Biochemist: The target comes from primate DNA topoisomerase 2-binding protein 1, and the binder is an antibody Fv, numbered sequentially along each chain.

Target: GPLGSEAQSEKEEAPKPLHKVVVCVSKKLSKKQSELNGIAASLGADYRWSFDETVTHFIYQGRPNDTNREYKSVKERGVHIVSEHWLLDCAQECKHLPESLYPHTYNPK

Starting design: VH: QVQLVQSGAEVKKPGSSVKVSCKASGGTFNIKGASWVRQAPGQGLEWMGGINLYYGTTNYAQKFQGRVTITADESTSTAYMELSSLRSEDTAVYYCARLIIFLRVLSFWGQGTLVTVSS VL: DIQMTQSPSSLSASVGDRVTITCRASQSIDYGLNWYQQKPGKAPKLLIYAASYLESGVPSRFSGSGSGTDFTLTISSLQPEDFATYYCQQGYSYPYTFGQGTKVEIK

Predicted starting complex, target first:
Amino acid sequence: GPLGSEAQSEKEEAPKPLHKVVVCVSKKLSKKQSELNGIAASLGADYRWSFDETVTHFIYQGRPNDTNREYKSVKERGVHIVSEHWLLDCAQECKHLPESLYPHTYNPK
Amino acid sequence: QVQLVQSGAEVKKPGSSVKVSCKASGGTFNIKGASWVRQAPGQGLEWMGGINLYYGTTNYAQKFQGRVTITADESTSTAYMELSSLRSEDTAVYYCARLIIFLRVLSFWGQGTLVTVSS
Amino acid sequence: DIQMTQSPSSLSASVGDRVTITCRASQSIDYGLNWYQQKPGKAPKLLIYAASYLESGVPSRFSGSGSGTDFTLTISSLQPEDFATYYCQQGYSYPYTFGQGTKVEIK
Repeated sequence: GPLGSEAQSEKEEAPKPLHKVVVCVSKKLSKKQSELNGIAASLGADYRWSFDETVTHFIYQGRPNDTNREYKSVKERGVHIVSEHWLLDCAQECKHLPESLYPHTYNPK
Repeated sequence: QVQLVQSGAEVKKPGSSVKVSCKASGGTFNIKGASWVRQAPGQGLEWMGGINLYYGTTNYAQKFQGRVTITADESTSTAYMELSSLRSEDTAVYYCARLIIFLRVLSFWGQGTLVTVSS
Repeated sequence: DIQMTQSPSSLSASVGDRVTITCRASQSIDYGLNWYQQKPGKAPKLLIYAASYLESGVPSRFSGSGSGTDFTLTISSLQPEDFATYYCQQGYSYPYTFGQGTKVEIK
């Protein structure tokens, strides 16, 4: 076929670890949003500055019975709610690590 | 493919020090956490200590406190372990291992560095 | 420090056998237990992390279970390449500690 139509220059590399992930960092973590969004992007994720229906992963830190209004609203949507440590470890390992190991209550010491 | 490459084997006299390096190569990552684990001939694995660059902390097993220093250089993706006041009992293979910082899992291990301490 | 006790210290089994190795922590470590395989002359290799998660590239005949203080590594159908020493390690709190190891020999 014509080279122009196949100029998909894609080097047939494996998908980046978080391709198809759309992150949104909680406003509670506002000072870290830019940094965490950048990390997500480097791993192939998209990001949103505010939560919407396209978000697959909400980055949050809080208590099990958290009363935070944003958290409660997001929890009803059934998306992954993970601590920022998930994103940091994913970046270090260049891997999509299991979300269940990083609940929003996770506080490694 | 990520690899951890350690410096070569060393023969040391009692009372001296050894510094072992561990360089991460391959892939696009930096070293934010590392542990050092040793294994004396015919023996099991013994955790010596580790470094966490997100918190800027080091932790050492009590047995090595005061004799071991673990450092890392993010710009070169290299971790270092220095053990001083060597004794014959320190003869072992010394491994570096990459720590998945927040899971606290030793995900990749270097090939090991034999340190022999003999008079 | 958290003591990790493995059982048995060694075992012999035939190809195809189901092998079970246990690890007990001296206090609760939640799910903070990892399993490693070490073949003679080689560095340890991560098999299982967080008690039950299989590391990428590890054959599915390996599985882990448990939480709290009692943990199990299972090899559902032992293969000749599984000859090795297996170590558990807690990553729950510093200092990290290893079990003493279980040597698996193929009959």

Where is the site?

Structural biologist: It spans the target's helical stretch from His85 to Glu93 and the residues beyond, out to Lys109. Heavy CDR-H3 lies against Asp89, Gln92 and Glu93, while light CDR-L2 covers Pro98 and Leu101. All structures and changes in binding here are predictions rather than measurements.

Biochemist: With the start as our reference, what do heavy Y54F and light Y96F do?

Structural biologist: Predicted binding is stronger, so this mutant becomes the reference. Each substitution removes a hydroxyl. Heavy Phe54 in CDR-H2 rests on target Leu88 as tyrosine did, light position 96 has no steady contact either way, and heavy Ser107 loses its hydrogen bond to target Glu93. These contacts don't explain the gain.

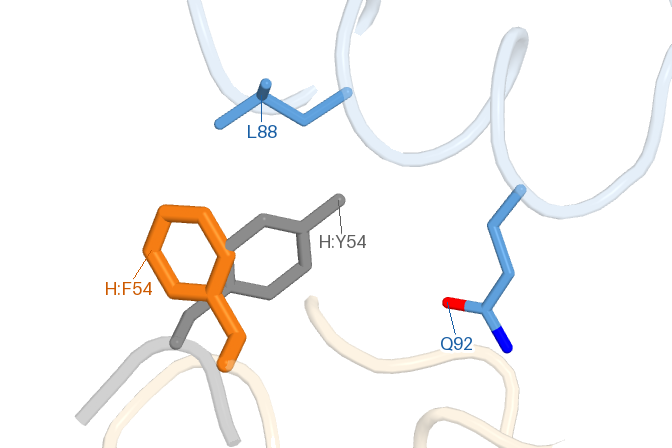
Heavy Y54F near target Leu88 and Gln92, with the old side chain gray, the new one orange and target residues blue. Dashes in these pictures mark polar contacts in a single prediction; the text counts only contacts that most of the models share.

Biochemist: What about heavy F102Y with heavy L103S, in CDR-H3?

Structural biologist: That is a far poorer predicted binder. Heavy Tyr102 keeps phenylalanine's contacts, but heavy Ser103 loses leucine's packing against target Leu101 and Tyr102, retaining only the backbone hydrogen bond to Asp89. Lost hydrophobic contact or the added ring hydroxyl could be responsible.

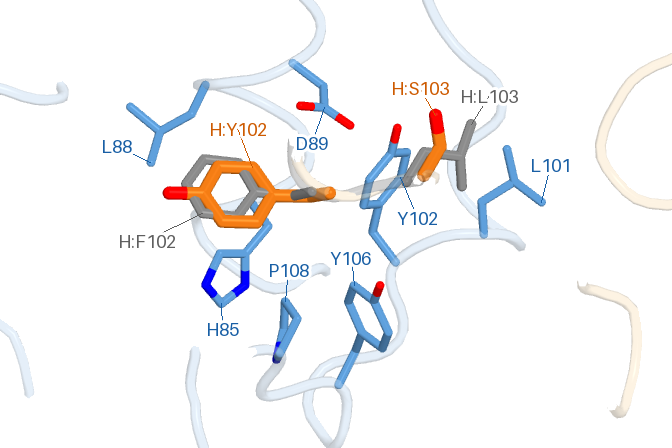
Heavy F102Y and L103S among target His85, Leu88, Asp89, Leu101 and Tyr102.

Biochemist: And heavy K32D with heavy L99F?

Structural biologist: The predicted effect is strongly negative, and no reliable pose emerges. In the reference, heavy Lys32 grazes target Gln92, and the backbone of heavy Leu99 hydrogen-bonds to that glutamine. An acid near target Glu93, or a bulkier ring, might disturb this arrangement.

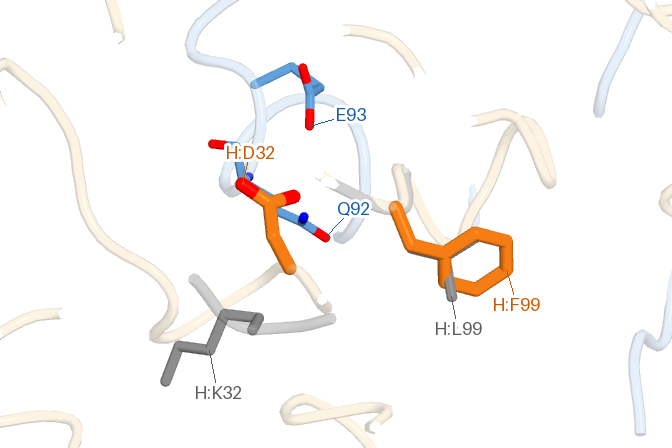
Heavy K32D and L99F, laid onto the reference pose, near target Gln92 and Glu93.

Biochemist: How does heavy A34V fare with light G32L?

Structural biologist: It is a better predicted binder, and both substitutions carry forward. Light Leu32 in CDR-L1 packs against target Tyr106, which glycine did not reach. Neighboring light Tyr31 now lies on target Leu101 and hydrogen-bonds to its backbone. Heavy position 34 makes no steady contact before or after, so the added packing is a plausible cause, though neither substitution is isolated.

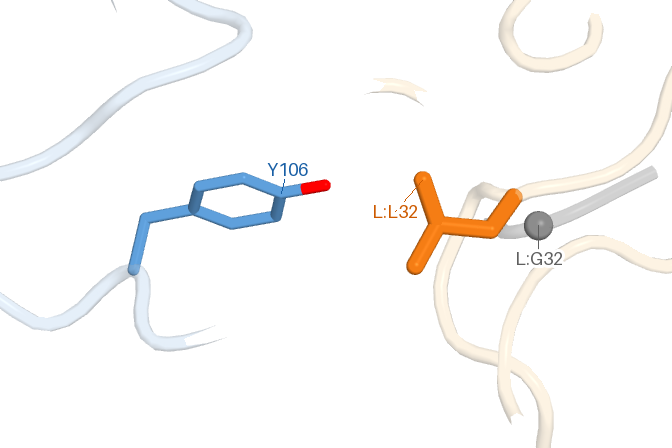
Light G32L beside target Tyr106.

Biochemist: What happens with heavy L106A?

Structural biologist: Predicted binding strengthens, making this the reference. Neither side chain at this CDR-H3 position steadily touches the target. Elsewhere, heavy Tyr55 gains a hydrogen bond to target His85 and packing against Lys109, and heavy Arg98 settles against target Gln92. Perhaps the smaller residue lets the loops seat differently.

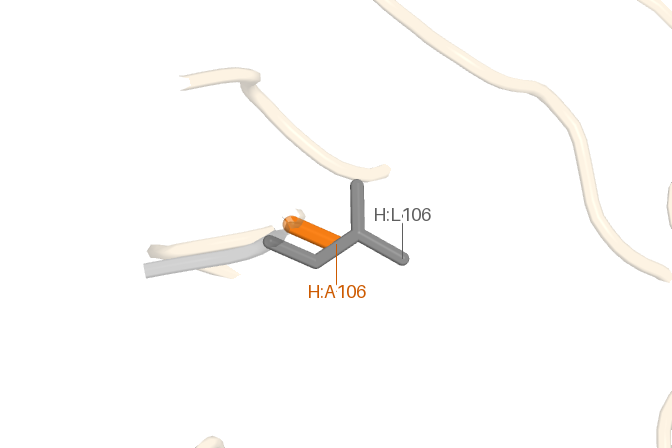
Heavy L106A, with no target residue close enough to draw.

Biochemist: Suppose heavy F54Y and light L32G restore those starting residues?

Structural biologist: Predicted binding is weaker. Heavy Tyr54 packs on target Leu88, which phenylalanine now only brushes, and light Glu55 gains a salt bridge to target Lys95. But light Gly32 loses target Tyr106, light Tyr31 releases Leu101, and heavy Arg104 leaves Pro108. That suggests light Leu32 supports this edge, although two positions change.

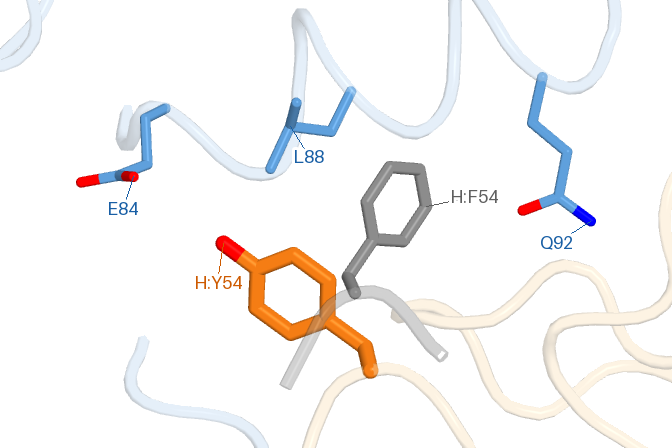
Heavy F54Y near target Glu84, Leu88 and Gln92.

Biochemist: What of heavy R98D with heavy I101H?

Structural biologist: The mutant is a much poorer predicted binder, without a dependable pose. Heavy Arg98 normally packs on target Gln92, hydrogen-bonds to its backbone and forms a salt bridge with Glu93, which aspartate would probably repel. Heavy Ile101 also packs on target Gln92 and bonds to Asp89 through its backbone, so its replacement may contribute.

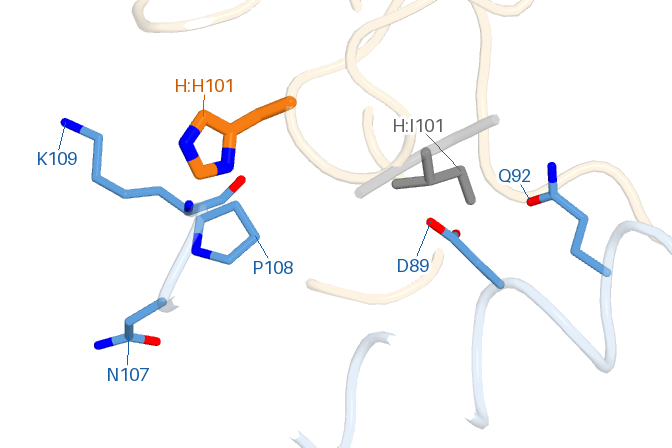
Heavy I101H, laid onto the reference pose, near target Asp89, Gln92 and Pro108.

Biochemist: And heavy R98T alone?

Structural biologist: Predicted binding is far weaker. Threonine hardly meets target Gln92 and loses Glu93, presumably because it is too short. Packing on target Tyr106, Pro108 and Lys109 also disappears. New bonds from heavy Lys32 to target Gln92 and light Glu55 to target Lys95 do not compensate.

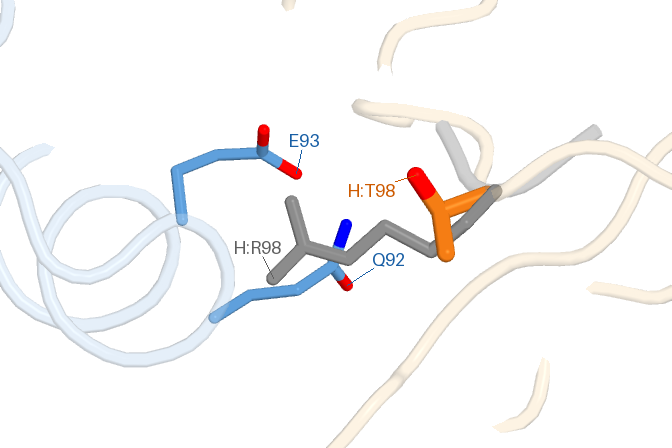
Heavy R98T near target Gln92 and Glu93, with the reference binder laid onto the new pose.

Biochemist: What comes of heavy I100P with light L32F?

Structural biologist: The predicted effect is large and negative, leaving the pose uncertain. Heavy Ile100 ordinarily lies against target Asp89 and Glu93, and light Leu32 against target Tyr106. Proline could distort a loop that binds through its backbone, or phenylalanine could crowd the light chain's edge.

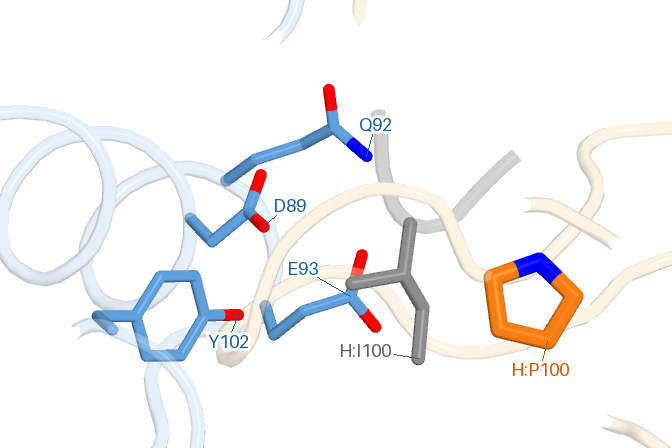
Heavy I100P, laid onto the reference pose, near target Asp89, Gln92 and Glu93.

Biochemist: How about heavy R98H?

Structural biologist: Predicted binding is about the same, and the reference stays. Histidine still packs on target Gln92, though without arginine's bond to its backbone, and a hydrogen bond to Glu93 replaces the salt bridge. Engaging both residues seems to matter more than carrying a full positive charge.

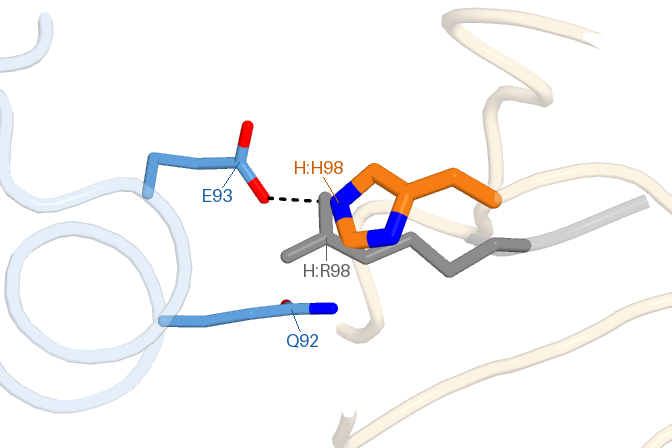
Heavy R98H beside target Gln92 and Glu93.

Biochemist: What do light Y31L and light Y49R give?

Structural biologist: A poorer predicted binder. Both tyrosines pack on target Leu101 in the reference. Light Leu31 only skims it and cannot supply the hydrogen bond, while light Arg49, in the framework, merely brushes target Leu97 and Pro98. Heavy Lys32 gains a backbone bond to target Gln92, but losing aromatic cover on the exposed leucine probably outweighs that.

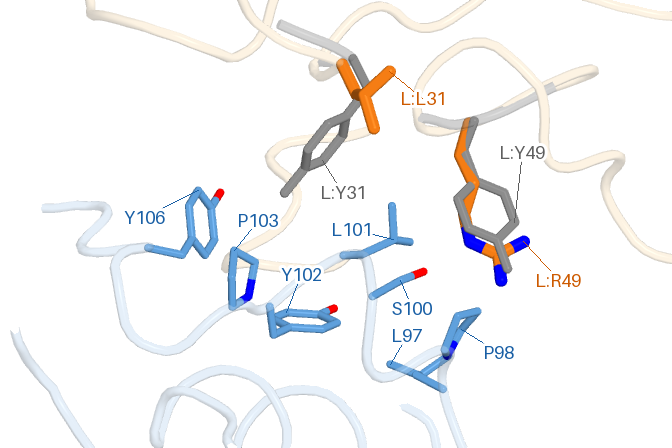
Light Y31L and Y49R around target Leu97, Pro98 and Leu101.

Biochemist: And heavy F102Y by itself?

Structural biologist: Predicted binding is much weaker. The ring still meets target His85, Asp89 and Pro108, but packing on Leu88 and the backbone bond to Asp89 are lost. Heavy Tyr55 also releases target His85 and Lys109, while heavy Lys32 gains a bond to target Gln92. The pocket apparently accommodates a hydroxyl poorly, so the earlier loss with heavy L103S need not come from serine.

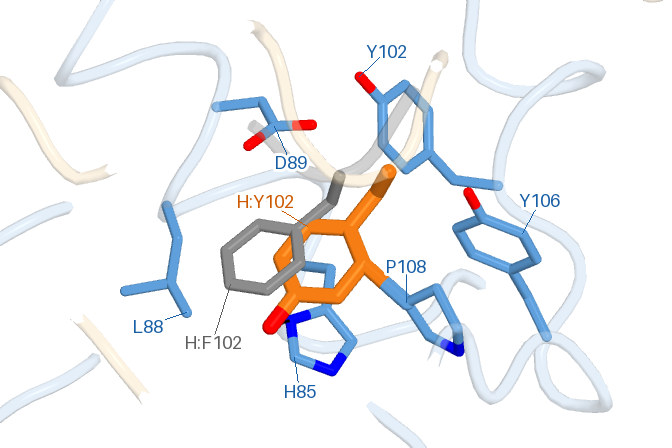
Heavy F102Y among target His85, Leu88, Asp89, Tyr106 and Pro108.

Biochemist: Where does heavy R98S with light Y49I land?

Structural biologist: Its predicted effect is sharply negative. Heavy Ser98 scarcely reaches target Gln92 and Glu93, echoing threonine, and light Ile49 keeps only a glancing contact with target Leu101. Both replacements look too short, but their shares cannot be separated.

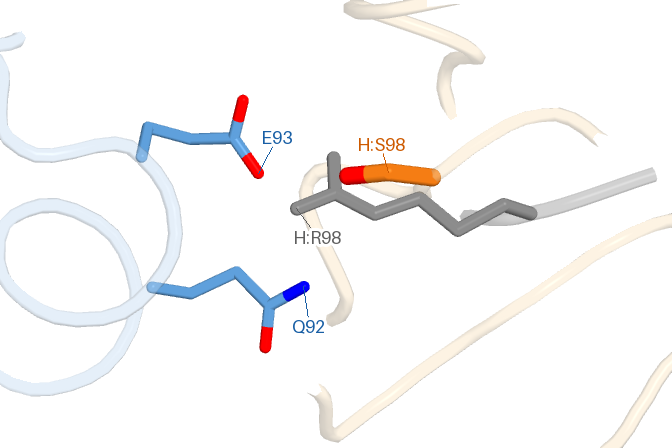
Heavy R98S near target Gln92 and Glu93.

Biochemist: What about heavy F102L and heavy R104D?

Structural biologist: Predicted binding is far weaker, with no trustworthy pose. Leucine may underfill the pocket that heavy Phe102 occupies. Heavy Arg104 normally lies on target Pro108 and hydrogen-bonds to the backbone of Lys109, a role a short acid is unlikely to fill. Either could account for the loss.

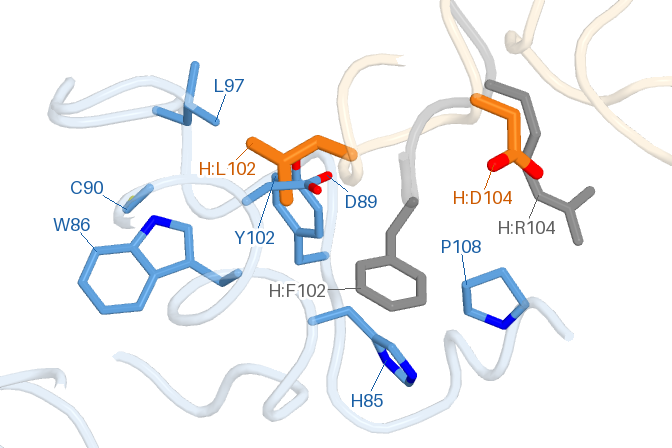
Heavy F102L and R104D, laid onto the reference pose, near target His85, Asp89 and Pro108.

Biochemist: And heavy R98Y with heavy R104Q?

Structural biologist: This is a much poorer predicted binder, and its placement is unresolved. The substitutions remove the arginines that hold target Gln92 and Glu93 on one side and Pro108 and Lys109 on the other. Tyrosine may fit badly, or glutamine may fall short.

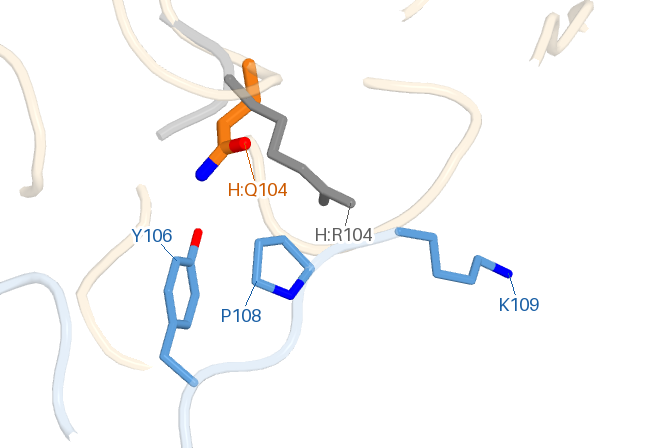
Heavy R104Q, laid onto the reference pose, near target Tyr106, Pro108 and Lys109.

Biochemist: What does light Y53H do?

Structural biologist: The predicted effect is essentially neutral, so it is not carried forward. Histidine in this CDR-L2 position keeps the packing on target Pro98 and Leu101 but loses the hydrogen bond to Ser100. That bond appears dispensable while a ring remains.

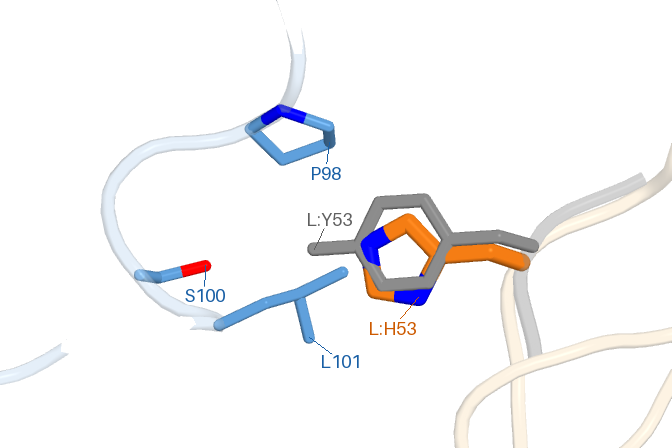
Light Y53H beside target Pro98, Ser100 and Leu101.

Biochemist: Which design is best overall?

Structural biologist: The reference carrying heavy A34V, Y54F and L106A with light G32L and Y96F. Its predicted binding is far stronger than the start's, and its interface is confidently modelled.

Final design: VH: QVQLVQSGAEVKKPGSSVKVSCKASGGTFNIKGVSWVRQAPGQGLEWMGGINLFYGTTNYAQKFQGRVTITADESTSTAYMELSSLRSEDTAVYYCARLIIFLRVASFWGQGTLVTVSS VL: DIQMTQSPSSLSASVGDRVTITCRASQSIDYLLNWYQQKPGKAPKLLIYAASYLESGVPSRFSGSGSGTDFTLTISSLQPEDFATYYCQQGYSYPFTFGQGTKVEIK

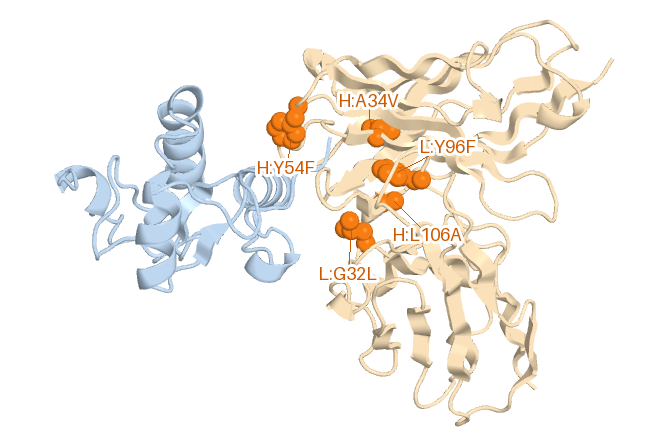
The final complex, with the target pale blue, the binder pale orange and side chains that differ from the start as orange spheres.

Biochemist: So what does this target want from a binder?

Structural biologist: The predictions favor a CDR-H3 whose backbone, from heavy Leu99 to Leu103, hydrogen-bonds to target Asp89 and Gln92. Heavy position 102 suits phenylalanine, set among target His85, Leu88 and Pro108. Heavy position 98 needs to engage target Gln92 and Glu93, as arginine or histidine does. Small alanine is favored at heavy position 106, and heavy Tyr55 and Arg104 cover the target's end around Lys109.

On the light chain, the predictions favor rings at positions 31, 49 and 53 around target Leu101, and leucine at position 32 against target Tyr106. They argue against tyrosine at heavy position 102 and short side chains at heavy position 98. Acids at heavy positions 32, 98 and 104, and proline at heavy position 100, also look risky, though that evidence comes only from paired substitutions.